User: The target is a KaiC-like domain-containing protein from the Asgard group, possibly just one domain of it: MHLNELVINTGGLYVPNWKAIFEDLKTSEQTFTVYLRYMQKDTLAKIINVRVFEVHDDYVKLENPSGFGILAYEDVLYLVIPKM

The starting design is a 93-residue minibinder: MEEELKELAKLLAEVIAEKEGLPVDVSKAKVIVHEDDGLLFVIFPFPGGKSIIVVFNEDNVTVIVDMGKDGQKQEVYENAEEAAEAYKKLLSQ

The predicted pose of the binder on its target:
């Protein structure tokens, strides 16, 4: 079991399935914040209070009242999904 | 409290780096606080735009190993102690 061996050897780390996660967030129409894997002005870049507009194989199109943008999954670090 | 969490993150990053064979210098941690989101990020960068990141929130700890173009792996633990125990078991084999 190559994948299972990697998970065991790495303490259970796994490759996130961002596409599936964003598909769920689109279906539930949830607003969330995305932290990105790079810095901006001495902090992590983030995109606040967005919703999913379209989900694609290697990127997601996000929207808020001010506009929209395209975000490659490789740039995603962490999501904050508000409860309720 | 942030200093305690930073020190826990350093210990965890050392164990992760040893097990994964990563050239991480834990003394070069960057601490980022996002009070509005209730988050503390402790970031341990290493060559090639890569890093180990430990994220603390109210409920749990997320460990992220970001290998840049080679992808990233992550896992959520109930707390830093649970994360450290998982990696310490691997080291003792």
């Amino acid at each position: 079991m190559h994948l299972n061996e990697l998970v065991i050897n790495t303490g259970g780390l796994y490759v996130p399935n961002w596409k599936a996660i964003f598909e769920d967030l689109k279906t539930s129409e949830q607003t969330f914040t995305v932290y990105l894997r790079y810095m901006q002005k001495d902090t992590l870049a983030k995109i606040i209070n967005v919703r999913v507009f379209e989900v694609h194989d290697d990127y997601v199109k996000l929207e808020n009242p001010s506009g929209f943008g395209i975000l490659a999954y490789e740039d995603v670090l962490y999501l904050v999904i508000p409860k309720m | 409290m942030e200093e305690e969490l930073k020190e826990l993150a350093k210990l965890l990053a050392e164990v992760i780096a040893e097990k994964e064979g990563l050239p991480v210098d834990v003394s070069k941690a960057k601490v980022i606080v996002h009070e509005d989101d209730g988050l503390l990020f402790v970031i341990f960068p290493f060559p090639g735009g890569k890093s180990i990141i430990v994220v603390f929130n109210e409920d749990n700890v997320t460990v992220i190993v970001d290998m840049g173009k080679d992808g990233q792996k992550q896992e959520v633990y109930e707390n830093a102690e649970e994360a450290a125990e998982a990696y310490k078991k691997l080291l003792s084999q």

How does it sit?

Expert: All structures and binding outcomes here are computed, not measured. The binder lays its sheet across target Tyr35, Met39, Leu44, Leu77 and Tyr78. Its fifth strand pairs with the backbone of target Tyr14, and binder Asp37 and Asp66 form salt bridges with target Lys46 and Arg37, respectively.

User: What does Q72P/N79S/S92A do to the binder?

Expert: Binder Gln72, in a loop, hydrogen-bonds to the backbone of target Val76, while the other two positions make no steady contact. The design is computed to be favorable and becomes the running best. Pro72 rests against target Arg37 and Leu77, and binder Asp36 gains bonds to target Tyr35 and Lys46. Proline may stiffen the loop, but the three edits share the credit.

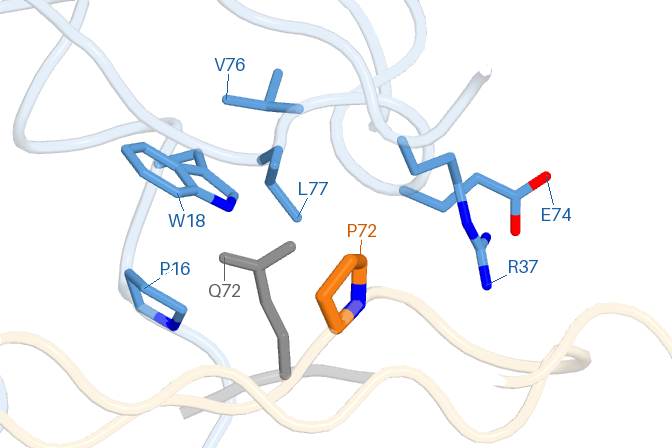
Q72P near target Arg37, Val76 and Leu77, with the old side chain gray, the new one orange and target residues blue. Each close-up shows one of several predicted models, with close polar atoms joined by dashes; the text counts only contacts that most of the models share.

User: And F41K/P72V?

Expert: Binder Phe41, on the second strand, lies against target Tyr35 and Leu44, and Pro72 against target Arg37 and Leu77. This pair is computed to be strongly unfavorable, with no reliable placement of the binder. Burying a charged lysine in a hydrophobic patch is a plausible cause, though valine may contribute.

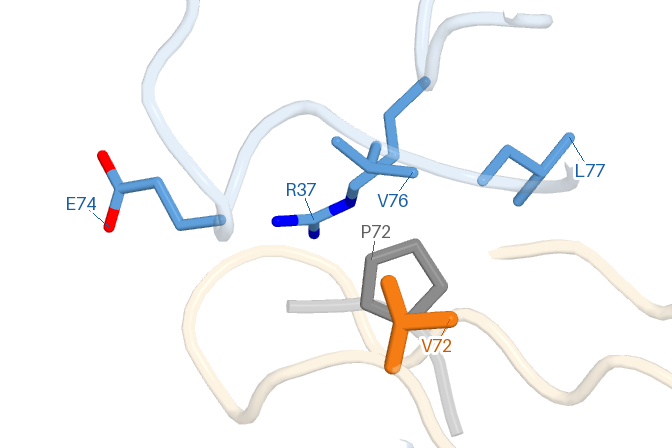
P72V beside target Arg37, Glu74, Val76 and Leu77.

User: What about V15L/F56Y?

Expert: Neither binder Val15, in the first helix, nor Phe56, on the third strand, steadily touches the target. The edits are computed to be favorable and carry forward into the running best. The new residues also stay off the interface, so contacts do not explain the gain.

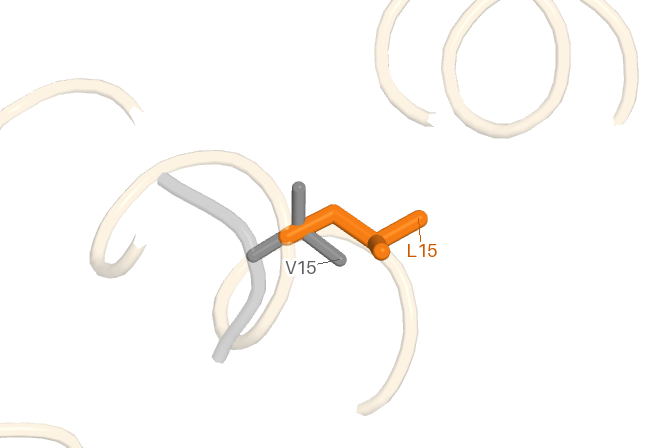
V15L, with no target residue close enough to draw.

User: How does K30I fare?

Expert: In the running best, binder Lys30 on the first strand forms a salt bridge with target Asp42. Its replacement is computed to be highly unfavorable, leaving the binding arrangement uncertain. Short, branched isoleucine probably lacks the reach and polar tip that suit this acidic loop.

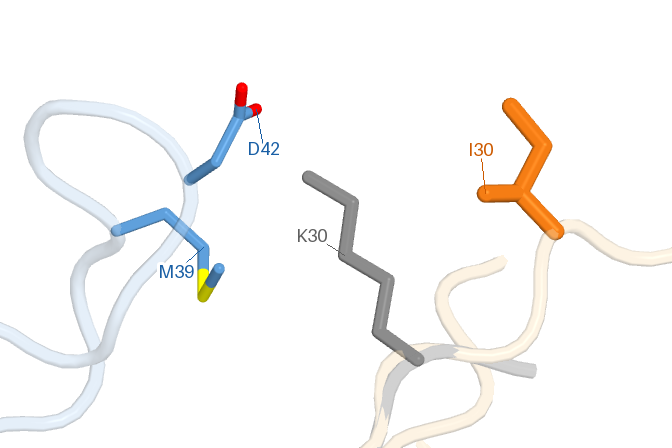
K30I laid onto the earlier pose, near target Met39 and Asp42.

User: What happens with F41Y/D66Q?

Expert: Binder Phe41 touches target Tyr35, Leu44 and Tyr78, and binder Asp66 pairs with target Arg37. Together the edits are computed to be very unfavorable, and no dependable pose emerges. An added hydroxyl may fit poorly in the patch, and glutamine cannot form the salt bridge. Either could be responsible.

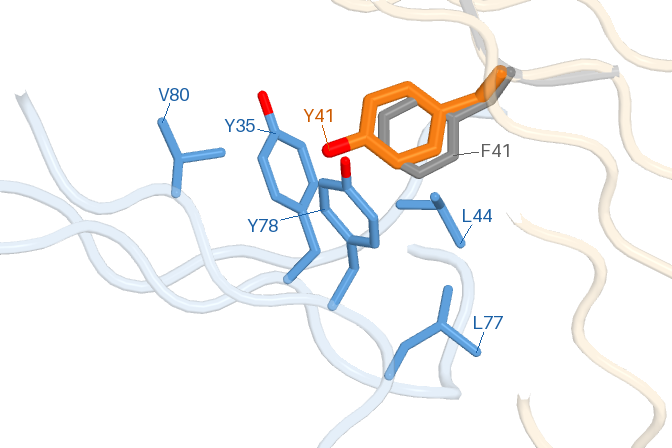
F41Y laid onto the earlier pose, among target Tyr35, Leu44 and Tyr78.

User: And L39I/F41Y/P72I?

Expert: Binder Leu39 contacts target Tyr35 and Tyr78, as does Phe41, which also meets target Leu44. Binder Pro72 sits on target Arg37 and Leu77. The combination is computed to be strongly unfavorable, without a trustworthy pose. The recurrence of F41Y casts suspicion on it, but the isoleucines could also disturb the fit.

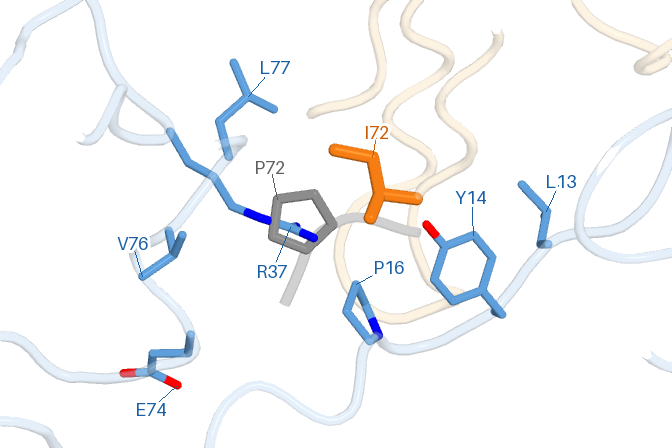
P72I near target Arg37, Val76 and Leu77.

User: What does I32V/K69R do?

Expert: Binder Ile32 leans on target Met39 and Thr43, while binder Lys69 only grazes target Arg37 and Glu74. The result is computed to be neutral, so the running best stands. Val32 keeps only the Thr43 contact, and Arg69 remains peripheral. This edge apparently tolerates a slightly smaller hydrophobic residue.

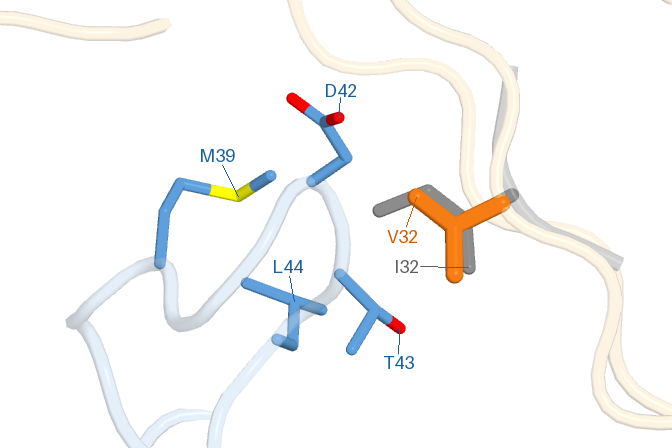
I32V beside target Met39 and Thr43.

User: And V55T/K69R?

Expert: Binder Val55, on the third strand, sits against target Tyr78, and binder Lys69 is at the fringe. This design is computed to be heavily unfavorable, and its placement is unresolved. Since K69R was tolerated in the previous design, V55T is the likelier cause. Threonine has valine's shape but offers the ring a hydroxyl in place of a methyl.

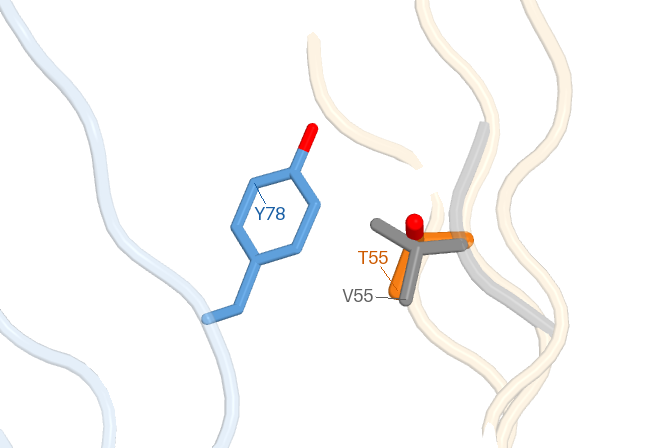
V55T laid onto the earlier pose, next to target Tyr78.

User: How about D37F/K73L?

Expert: Binder Asp37 bonds to target Tyr35 and Lys46 and touches target Val80. Binder Lys73 lies along target Leu13, Tyr14 and Val15. The change is computed to be neither favorable nor unfavorable and is not kept. Phe37 retains only Val80, while Leu73 preserves the lysine's contacts, suggesting that those rely on carbon chain rather than charge.

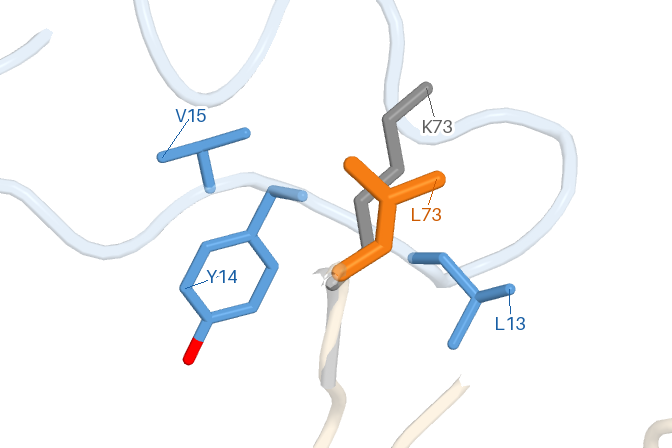
K73L along target Leu13, Tyr14 and Val15.

User: What comes of H34E?

Expert: Binder His34, on the first strand, rests on target Tyr35. The edit is computed to be favorable and joins the running best. Glu34 keeps that contact, adds a hydrogen bond to the tyrosine, and takes over the salt bridge with target Lys46 from binder Asp37. Binder Lys30 also gains a hydrogen bond to the backbone of target Asp42. A carboxylate seems well matched to the neighboring hydroxyl and amine.

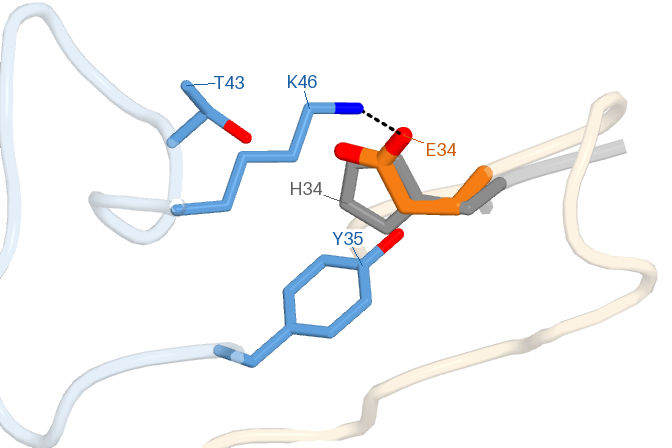
H34E near target Tyr35, Thr43 and Lys46.

User: And E34D/F41S/V55P?

Expert: Binder Glu34 engages target Tyr35 and Lys46, Phe41 covers target Tyr35 and Leu44, and Val55 meets target Tyr78. The trio is computed to be strongly unfavorable. Asp34 preserves the glutamate's contacts, but Ser41 and Pro55 make no steady ones, and binder Lys30 disengages. Lost hydrophobic packing is the likely problem, perhaps compounded by proline disrupting a strand.

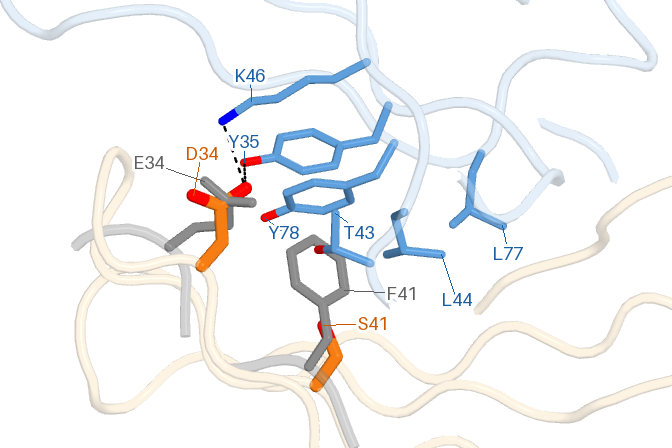
E34D and F41S near target Tyr35, Leu44, Lys46 and Tyr78.

User: What about K30N/I64W/P72K?

Expert: Binder Lys30 touches target Met39 and Asp42, Ile64 touches target Leu77, and Pro72 meets target Arg37 and Leu77. Replacing them is computed to be very unfavorable, and the binder finds no convincing position. Asparagine shortens the reach, tryptophan may crowd the site, and lysine brings positive charge near the target's arginine. These effects cannot be separated.

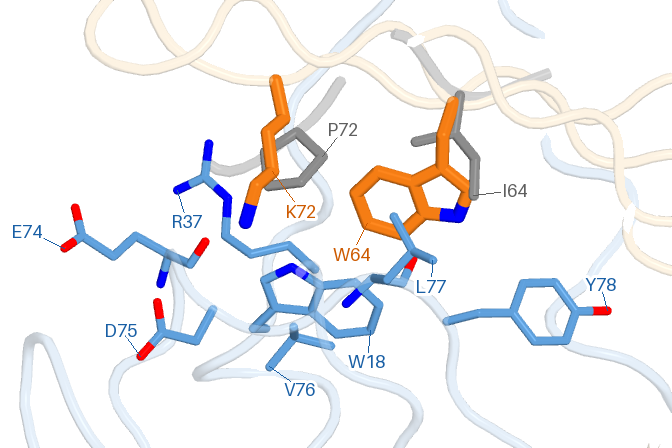
P72K and I64W laid onto the earlier pose, near target Arg37, Leu77 and Tyr78.

User: How does E34Q/K73Q compare?

Expert: Binder Glu34 bonds to target Tyr35 and Lys46, and Lys73 spans target Leu13 through Val15. The design is computed to be about level with the running best, which stays. Gln34 turns to target Thr43 and Leu44, hydrogen-bonding to the latter's backbone, and Gln73 loses target Val15. Binder Lys30 lets go, while Ile32 picks up target Asp42 and Asp36 picks up target Tyr35. The new contacts may compensate, so the salt bridge at position 34 looks replaceable.

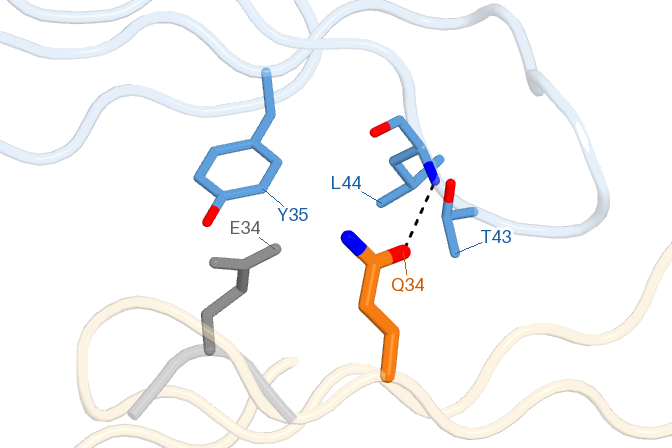
E34Q near target Tyr35, Thr43 and Leu44, with the old binder laid onto the new pose.

User: And I32D/Q74V/E75F?

Expert: Binder Ile32 contacts target Met39 and Thr43. On the fifth strand, Gln74 pairs with the backbone of target Tyr14 and touches target Pro16, while Glu75 meets target Ile8 and Tyr14. The set is computed to be strongly unfavorable. Asp32 loses target Met39 but bonds to the backbone of target Leu44. Val74 keeps the strand pairing, and Phe75 moves to target Gly12 and Leu13. Placing an acid near target Asp42 may be costly, though the strand edits could matter too.

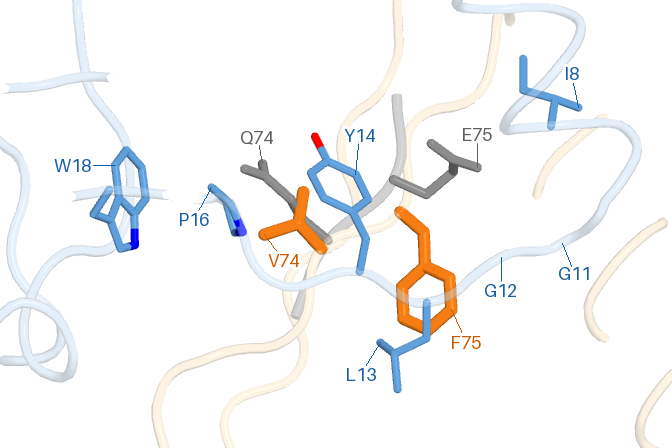
Q74V and E75F near target Ile8, Gly12, Leu13, Tyr14 and Pro16.

User: What does K30S/N60S do?

Expert: Binder Lys30 lies against target Met39 and Asp42 and bonds to the latter's backbone, whereas binder Asn60 has no steady partner. The pair is computed to be unfavorable. Neither serine holds a contact, which points tentatively to lost reach at position 30, consistent with the other shorter replacements there.

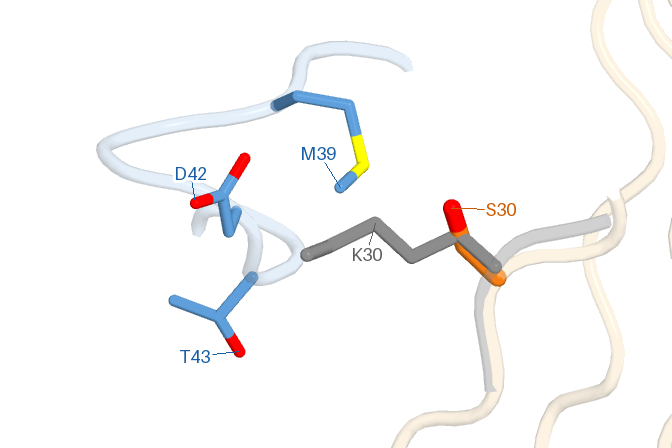
K30S near target Met39, Asp42 and Thr43.

User: And E75K?

Expert: Binder Glu75 rests on target Ile8 and Tyr14. Reversing its charge is computed to be essentially neutral and is not adopted. Lys75 merely brushes the target from Val7 to Tyr14, and binder Gln74 gains a hydrogen bond to the backbone of target Leu77. The acid here appears dispensable.

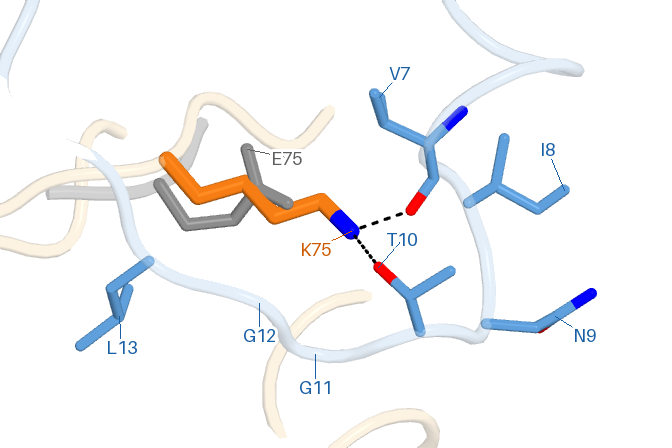
E75K alongside target Val7 through Leu13.

User: What happens with L39K/Q74V/E75F?

Expert: Binder Leu39 sits on target Tyr35 and Tyr78, Gln74 meets target Tyr14 and Pro16, and Glu75 touches target Ile8 and Tyr14. This combination is computed to be highly unfavorable. The binder shifts, leaving Lys39 on target Val80, Val74 without its backbone pairing, and Phe75 skimming target Gly11 and Gly12. Lysine probably suits the tyrosine patch poorly, but Q74V/E75F recurs from another unfavorable design and may share the blame.

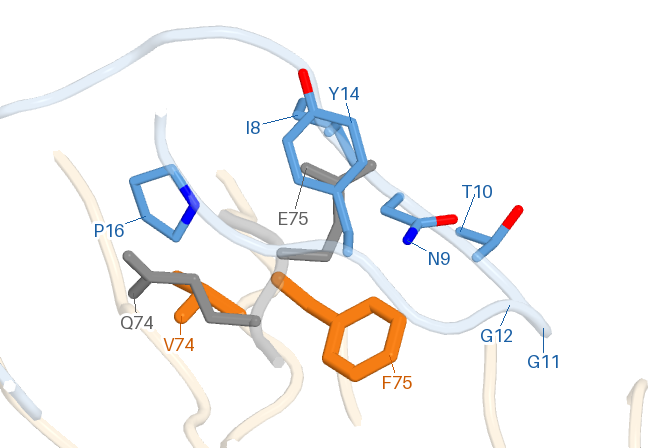
Q74V and E75F near target Gly11, Gly12, Tyr14 and Pro16.

User: Which design is best overall?

Expert: The one carrying V15L/H34E/F56Y/Q72P/N79S/S92A is computed to be far more favorable than the start, with a confidently predicted interface. Its sequence is: MEEELKELAKLLAELIAEKEGLPVDVSKAKVIVEEDDGLLFVIFPFPGGKSIIVVYNEDNVTVIVDMGKDGPKQEVYESAEEAAEAYKKLLAQ

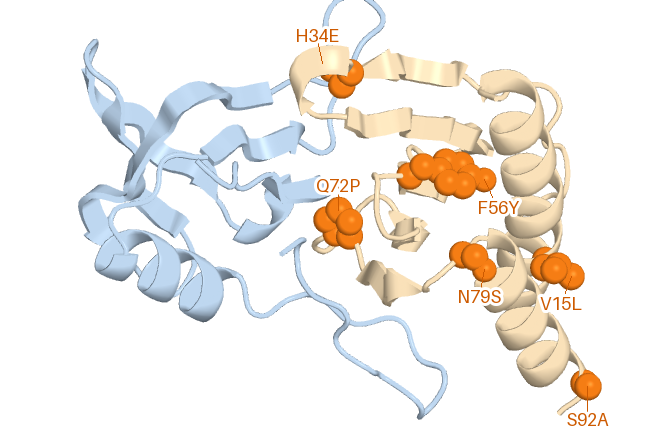
The final complex, with the target pale blue, the binder pale orange and side chains that differ from the start as orange spheres.

User: What does this target want from a binder?

Expert: The predictions favor a hydrophobic sheet face, with binder Leu39, Phe41, Ile43, Val55 and Ile64 covering target Tyr35, Leu44, Leu77 and Tyr78. Around it, they favor a long lysine at binder position 30 toward target Asp42, a modest hydrophobic residue at 32, and glutamate at 34 toward target Tyr35 and Lys46, although glutamine is tolerated there alongside K73Q. The best design also sets binder Asp66 and Pro72 against target Arg37 and pairs Gln74 with the backbone of target Tyr14, but none of these is tested alone.

Binder positions 37, 69, 73 and 75 allow some variation. The predictions argue against shortening Lys30, putting polar or charged groups at 39, 41 or 55, and combining Q74V with E75F. Apart from K30I, those warnings rest on designs with several edits.